Tuning a nanobody against an integron-associated effector binding domain

The starting design is a 116-residue nanobody that sits across several strands and a loop of its target, an integron-associated effector binding protein domain-containing protein from Thermodesulfobacteriota.

Target sequence: MARKKLEESEYEAYFDSLSKGMKEQVAEIEVMAVGIMDKEQTGWIPCYGISYDPPEKTISIMCEYIDHNIKKPREVWVKESDSGIAAIEITGAEGYIHLLKFKEPVAI

Starting nanobody: EVQLVESGGGLVQPGRSLTLSCAASGFDIEEILVGWYRQAPGKQRELVAAIFGTVTGDADSVKGRFTISRDNAKNSIYLQMNSLRPEDTALYYCAAYDLEDDKSYWGQGTQVTVSS

Numbering runs sequentially along each chain and follows no antibody scheme. All structures here are predicted, and the binding outcomes are computed from them, not measured.

The nanobody's CDR loops and framework cover a largely nonpolar patch formed by target Met32, Val34, Gly35, Met37 and Ile97. Around it lie the target's charged Arg3, Lys39, Glu75, Lys79 and Glu89. Each round mutates the best design so far, called the parent sequence, and only an improvement replaces it.

Round 1. Judge the p.Phe52Lys + p.Leu99Asp variant: does binding to the target drop?

Prediction: Yes, it drops. In the parent, CDR2 Phe52 rests on target Thr91 and Ile97, and CDR3 Leu99 on target Met32 and Ile97. The variant cannot be placed reliably, plausibly because charges are costly to bury on this patch.

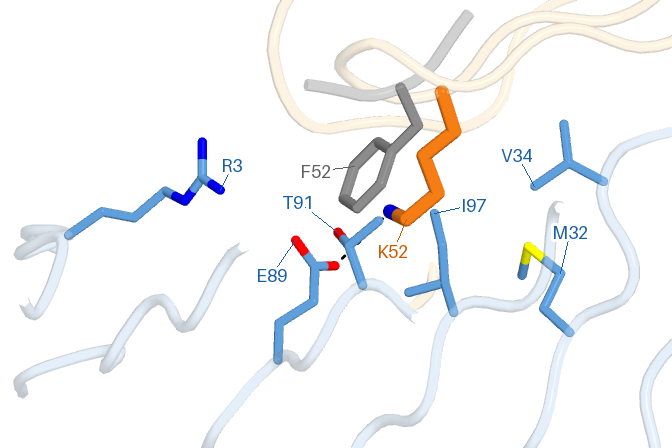
Mutation p.Phe52Lys, old side chain gray and new orange, with target residues including Thr91 and Ile97 in blue. These views use one predicted model apiece and draw its polar contacts as dashes; the text counts only contacts that most of the models share.

Round 2. Could p.Glu31Asp + p.Gly53Lys + p.Ser104Trp weaken the interaction?

Prediction: Yes, it likely weakens it. Binder Glu31 lies against target Arg3, while binder Gly53 and Ser104 graze target Glu75 and Met37, respectively. No dependable pose emerges to show which mutation hurts.

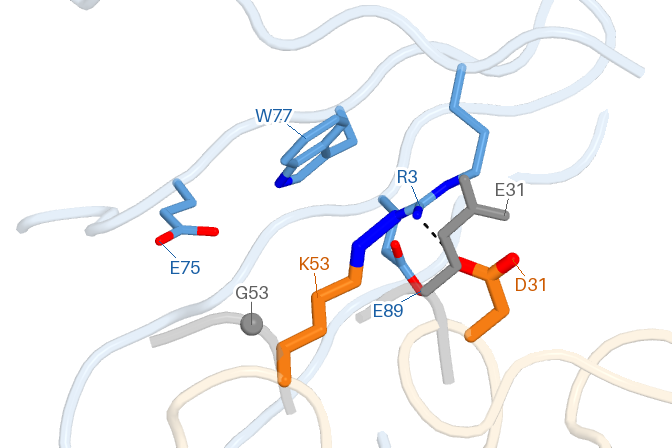
Mutations p.Gly53Lys + p.Glu31Asp with target Arg3, Glu75 and Trp77.

Round 3. Which tag fits p.Ala50Thr + p.Thr54Asn + p.Gly57His: better, worse or tie?

Prediction: Worse. In the parent's CDR2, Ala50 and, faintly, Gly57 meet target Val34, and Thr54 hydrogen-bonds to target Glu75. Larger side chains may disturb this fit, though their placement is uncertain.

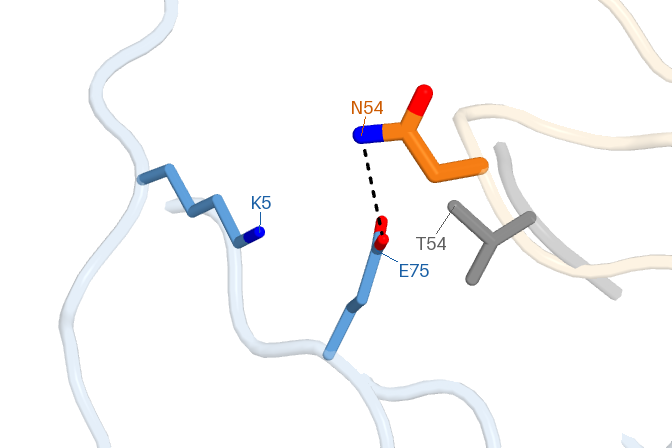
Mutation p.Thr54Asn with target Lys5 and Glu75.

Round 4. Does p.Gly53Phe + p.Ala95Tyr leave the target bound more firmly than the parent sequence does?

Prediction: No, less firmly. Aromatic rings replace tiny residues that only brush target Glu75 and Met37. Crowding is possible, but the model is too uncertain to show it.

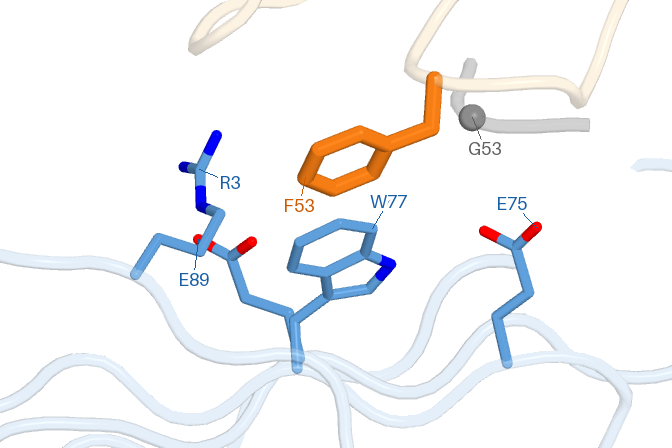
Mutation p.Gly53Phe with target Arg3, Glu75 and Trp77.

Round 5. Judge p.Ile51Leu + p.Phe52Met + p.Ser104Glu: does binding drop?

Prediction: Yes, it drops. Binder Ile51 and Ser104 hardly reach the target, whereas Phe52 covers target Thr91 and Ile97. Losing that ring is a reasonable suspect, unconfirmed without a trustworthy pose.

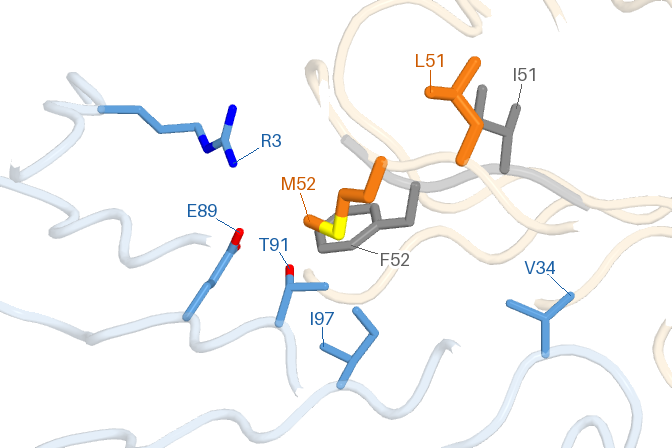
Mutations p.Phe52Met + p.Ile51Leu with target Val34, Thr91 and Ile97.

Round 6. Could p.Gly57Tyr + p.Asp102Lys + p.Ser104Tyr weaken the interaction?

Prediction: Unlikely; it should stay similar, so the parent stands. In a shifted pose, two marginal positions engage: Tyr57 meets target Val34 and Gly35, and Tyr104 hydrogen-bonds to the target's Met37 backbone. However, Lys102 gives up aspartate's salt bridge to target Lys39, and binder Tyr37 loses its hydrogen bond to target Gly35. Gains and losses seem to cancel.

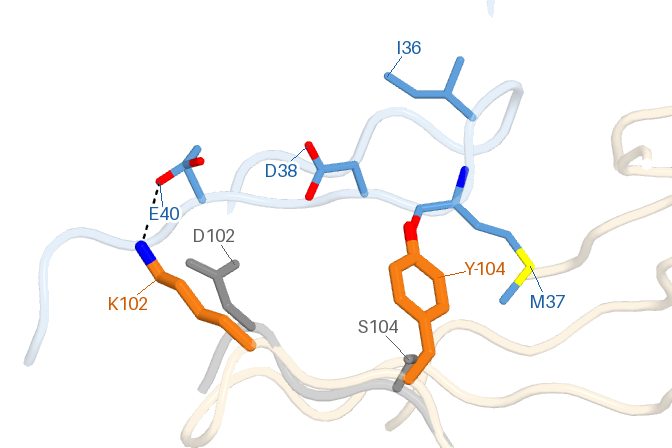
Mutations p.Asp102Lys + p.Ser104Tyr with target Met37 and Asp38, the parent overlaid on the new pose.

Round 7. Is p.Phe52Leu + p.Val55Ile + p.Ala96Leu better, worse or a tie?

Prediction: Worse. Binder Val55 nestles among target Val34, Thr91 and Gly95, sharing Thr91 with binder Phe52, while Ala96 skims target Met37. The variant finds no convincing placement despite staying hydrophobic, suggesting that shape also matters.

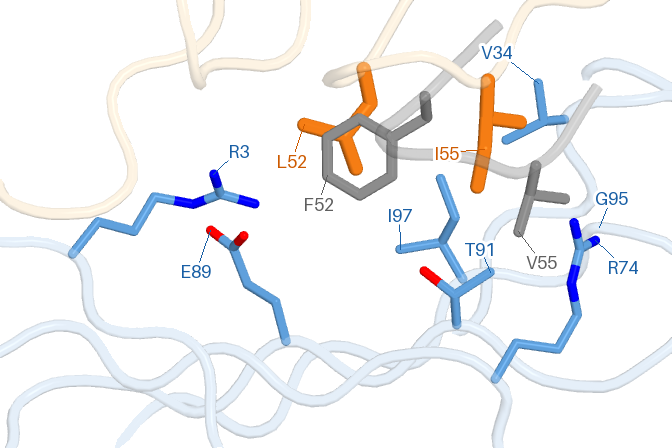
Mutations p.Val55Ile + p.Phe52Leu with target Val34, Thr91, Gly95 and Ile97.

Round 8. Does p.Val55His + p.Asp102Gln hold the target more firmly than the parent does?

Prediction: No, less firmly. Histidine may be too large and polar for valine's niche, and neutral glutamine cannot keep the salt bridge to target Lys39. The new contacts remain unresolved.

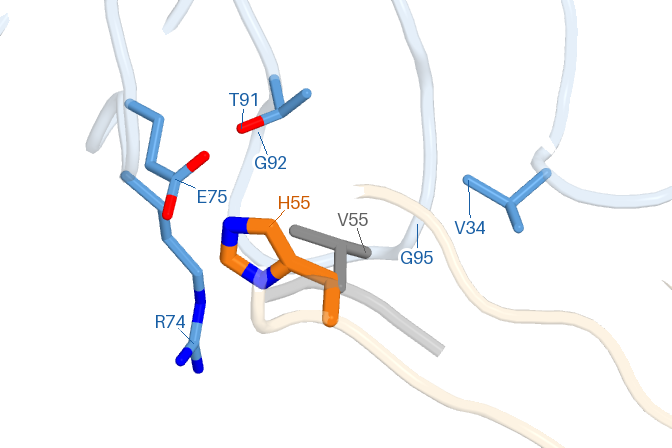
Mutation p.Val55His, overlaid on the parent's pose, with target Val34, Thr91 and Gly95.

Round 9. Judge p.Phe52Tyr + p.Glu100Tyr: does binding drop?

Prediction: No, it climbs, and this becomes the parent sequence. Tyr52 keeps a ring on target Ile97 and adds a hydrogen bond to target Glu89. In CDR3, Glu100 pairs with target Lys79 but sits near the like-charged Glu89; Tyr100 instead hydrogen-bonds to Glu89 and lies against target Lys79, Leu99 and Lys101. Trading repulsion for hydrogen bonds probably helps, though neither mutation is tested alone.

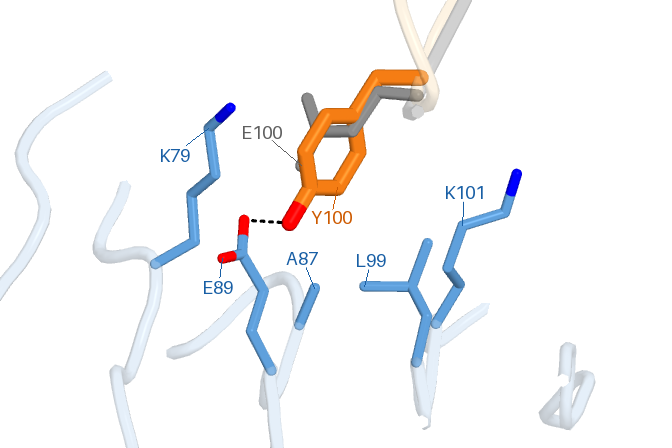
Mutation p.Glu100Tyr with target Lys79, Glu89, Leu99 and Lys101.

Round 10. Could p.Gly53Asn + p.Leu99Thr + p.Asp102Tyr weaken the interaction?

Prediction: Yes, it likely does. Asn53 gains a hydrogen bond to target Arg3, and Thr99 exchanges leucine's contact with target Met32 for bonds to target Lys79 and Glu89. But Tyr102 leaves target Lys39 for Leu99 and Lys101, the pose shifts, and binder Leu33 loses target Met32 and Met37. The lost salt bridge and packing may outweigh the gains.

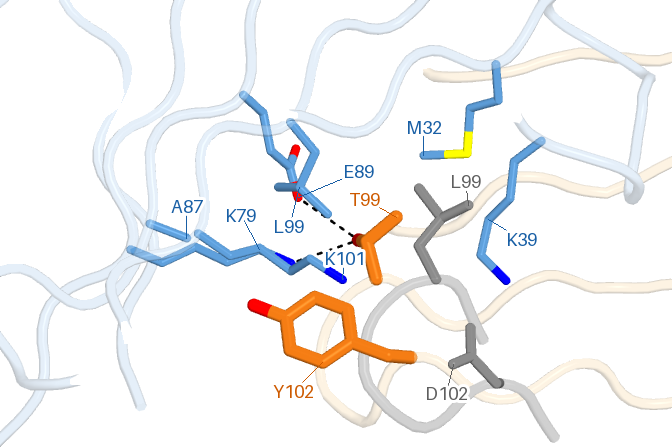
Mutations p.Leu99Thr + p.Asp102Tyr with target Lys39, Lys79, Glu89 and Lys101.

Round 11. Which tag fits p.Val34Met + p.Tyr100Asp + p.Asp102Phe: better, worse or tie?

Prediction: Worse. Binder position 34 only grazes target Met37 either way. In an altered pose, Asp100 keeps none of tyrosine's contacts, and Phe102 touches target Gln41 instead of pairing with Lys39. Both losses probably count.

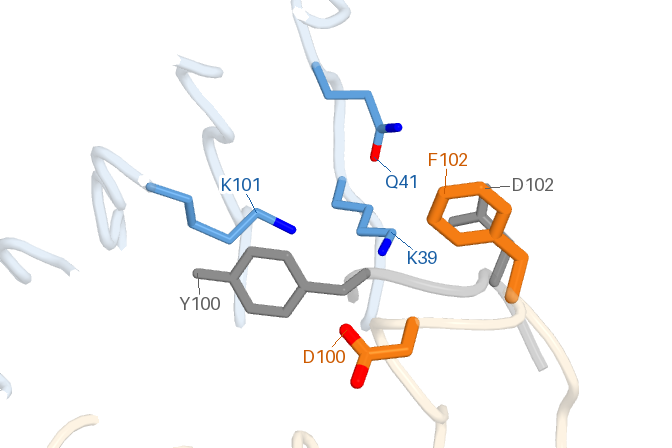
Mutations p.Tyr100Asp + p.Asp102Phe with target Lys39, Gln41 and Lys101, the parent overlaid on the new pose.

Round 12. Does p.Leu33Ile + p.Gly53Asn + p.Leu99Thr leave the target bound more firmly?

Prediction: Yes, far more firmly, and all three mutations carry forward. CDR1 Ile33 keeps target Met32 and trades Met37 for Ile97. Where glycine has no steady partner, Asn53 hydrogen-bonds to target Arg3 and rests on target Trp77. Thr99 bonds to target Glu89. Those two mutations also appear in round 10, so the difference lies in adding Ile33, keeping Asp102, or both.

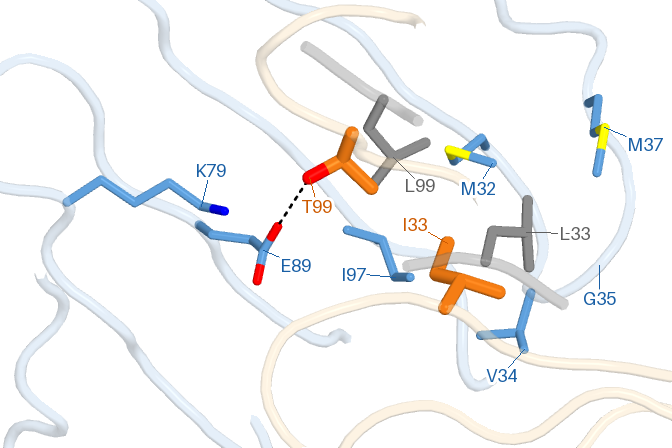
Mutations p.Leu99Thr + p.Leu33Ile with target Met32, Glu89 and Ile97.

Round 13. Judge p.Ile33Asn + p.Tyr52His + p.Tyr97Arg: does binding drop?

Prediction: Yes, it drops sharply. His52 preserves the bond to target Glu89, but Asn33 abandons target Met32 and Ile97. In CDR3, Tyr97 hydrogen-bonds to target Lys39, whereas Arg97 brings a positive charge beside it. Lost nonpolar cover and repulsion are likely causes.

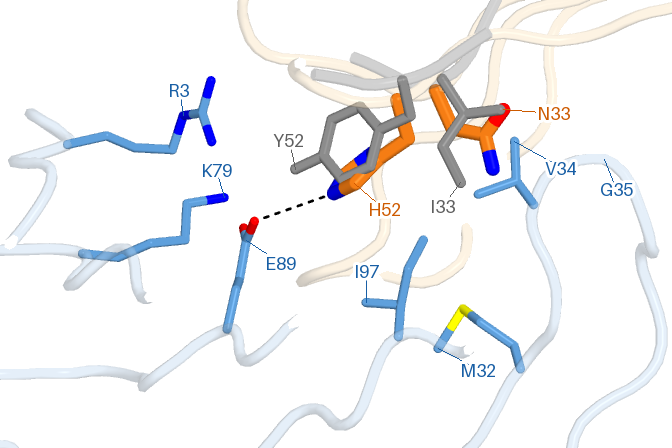
Mutations p.Tyr52His + p.Ile33Asn with target Met32, Glu89 and Ile97.

Round 14. Could p.Tyr97Phe + p.Tyr100Asp + p.Ser104Leu weaken the interaction?

Prediction: Yes, it likely weakens it greatly. Leu104 still meets target Met37, but Phe97 lacks the hydroxyl that bonds to target Lys39. Asp100 forfeits tyrosine's contacts with target Met1, Lys79, Ala86, Ala87 and Lys101. As in round 11, an acid seems a poor substitute for the ring, despite nearby lysines.

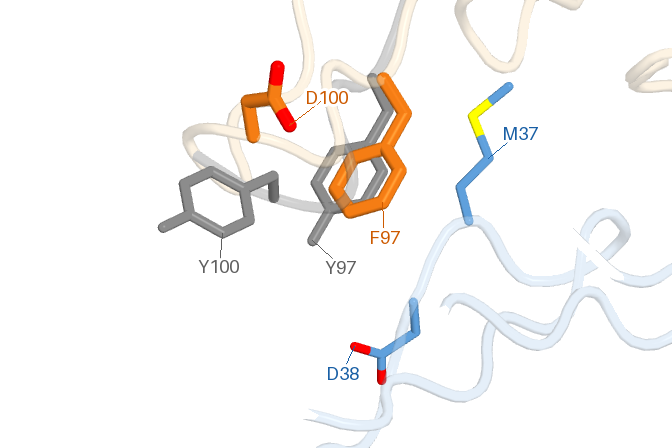
Mutations p.Tyr100Asp + p.Tyr97Phe with target Met37 and Asp38, the parent overlaid on the new pose.

Round 15. Is p.Ala50Thr + p.Tyr97Leu better, worse or a tie?

Prediction: Far worse. Thr50 adds a hydrogen bond to the target's Val34 backbone, but Leu97 loses tyrosine's contact with target Met32 and its bond to Lys39. Binder Tyr37 loses its bond to target Gly35, and binder Ser104 and Trp106 release target Met37, suggesting a poorer fit around that loop.

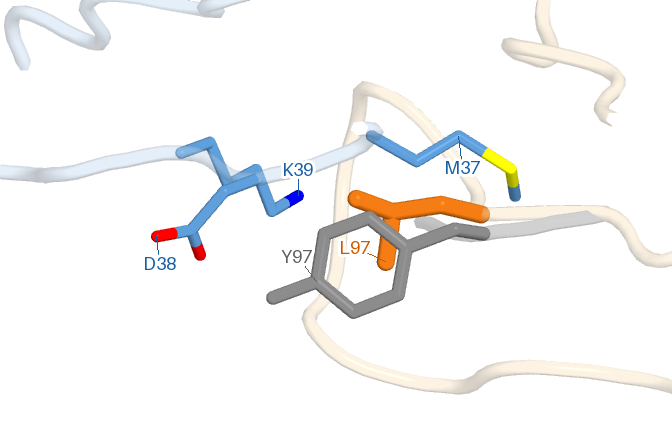
Mutation p.Tyr97Leu with target Met37 and Lys39, the parent overlaid on the new pose.

Round 16. Does p.Asn53Met + p.Asp102Trp hold the target more firmly than the parent does?

Prediction: No, far less firmly. Methionine and tryptophan replace the polar partners of target Arg3 and Lys39. Losing that hydrogen bond and salt bridge could explain the result, although no credible pose is available to check.

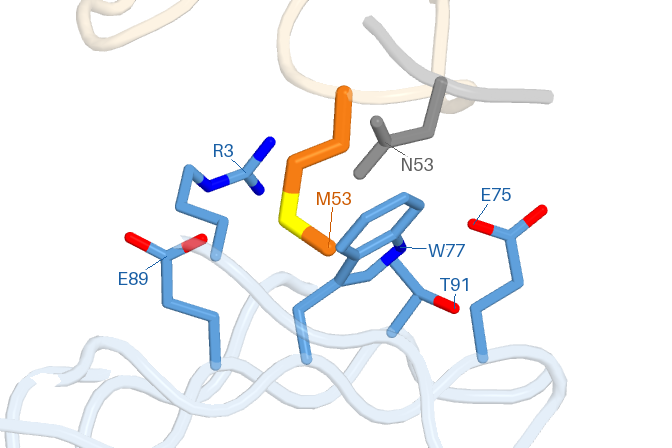
Mutation p.Asn53Met with target Arg3, Glu75 and Trp77.

Round 17. Judge p.Thr54Ser + p.Ser104Pro: does binding drop?

Prediction: No, it climbs, and both mutations stay. Ser54 retains the hydrogen bond to target Glu75, and Pro104 remains against target Met37, so their own contacts explain little. Elsewhere, binder Asp98 gains a salt bridge to target Lys79, Tyr97 bonds to the target's Gly35 backbone, and binder Thr99 replaces Ile33 and Tyr97 on target Met32. Proline may favor this CDR3 arrangement, but its effect is not isolated.

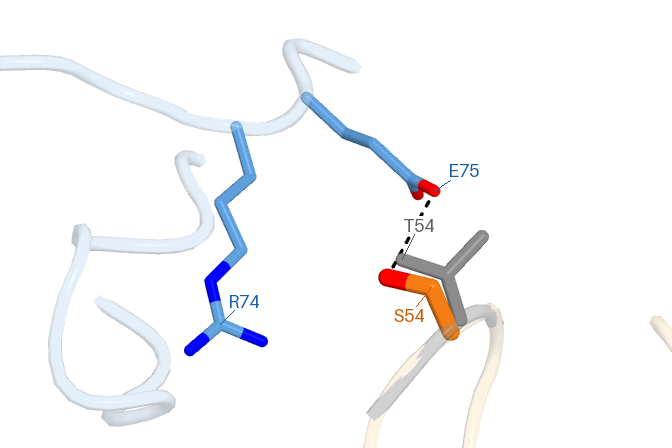
Mutation p.Thr54Ser with target Arg74 and Glu75.

The best design overall carries p.Leu33Ile + p.Phe52Tyr + p.Gly53Asn + p.Thr54Ser + p.Leu99Thr + p.Glu100Tyr + p.Ser104Pro. Its interface is modelled with confidence, and it is predicted to bind far better than the start.

Final nanobody: EVQLVESGGGLVQPGRSLTLSCAASGFDIEEIIVGWYRQAPGKQRELVAAIYNSVTGDADSVKGRFTISRDNAKNSIYLQMNSLRPEDTALYYCAAYDTYDDKPYWGQGTQVTVSS

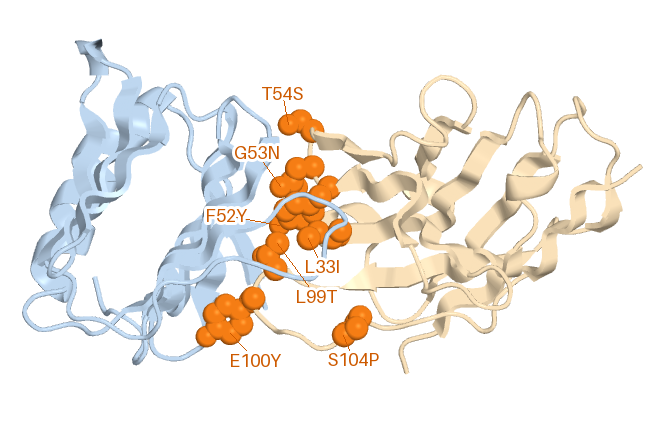
The final complex, target pale blue and binder pale orange, with side chains that differ from the start as orange spheres.

What does this target want from a binder? The predictions favor a close-fitting, largely nonpolar center, with binder Tyr37, Leu47, Ala50, Val55, Tyr97, Pro104 and Trp106 around the target loop from Val34 to Met37. Toward the edge, they favor tyrosines at binder positions 52 and 100, which combine broad packing with hydrogen bonding. Compact polar side chains suit the target's charges: Asn53 for Arg3, Ser54 for Glu75, Thr99 for Glu89, and Asp98 and Asp102 for Lys79 and Lys39.

Because the mutations come in groups, single-position lessons are tentative. Still, the predictions argue against losing the ring at binder position 52, enlarging Ala50 or Val55, making position 33 polar, replacing Tyr97, putting an acid at 99 or 100, or giving up the Asp102 salt bridge without compensating contacts.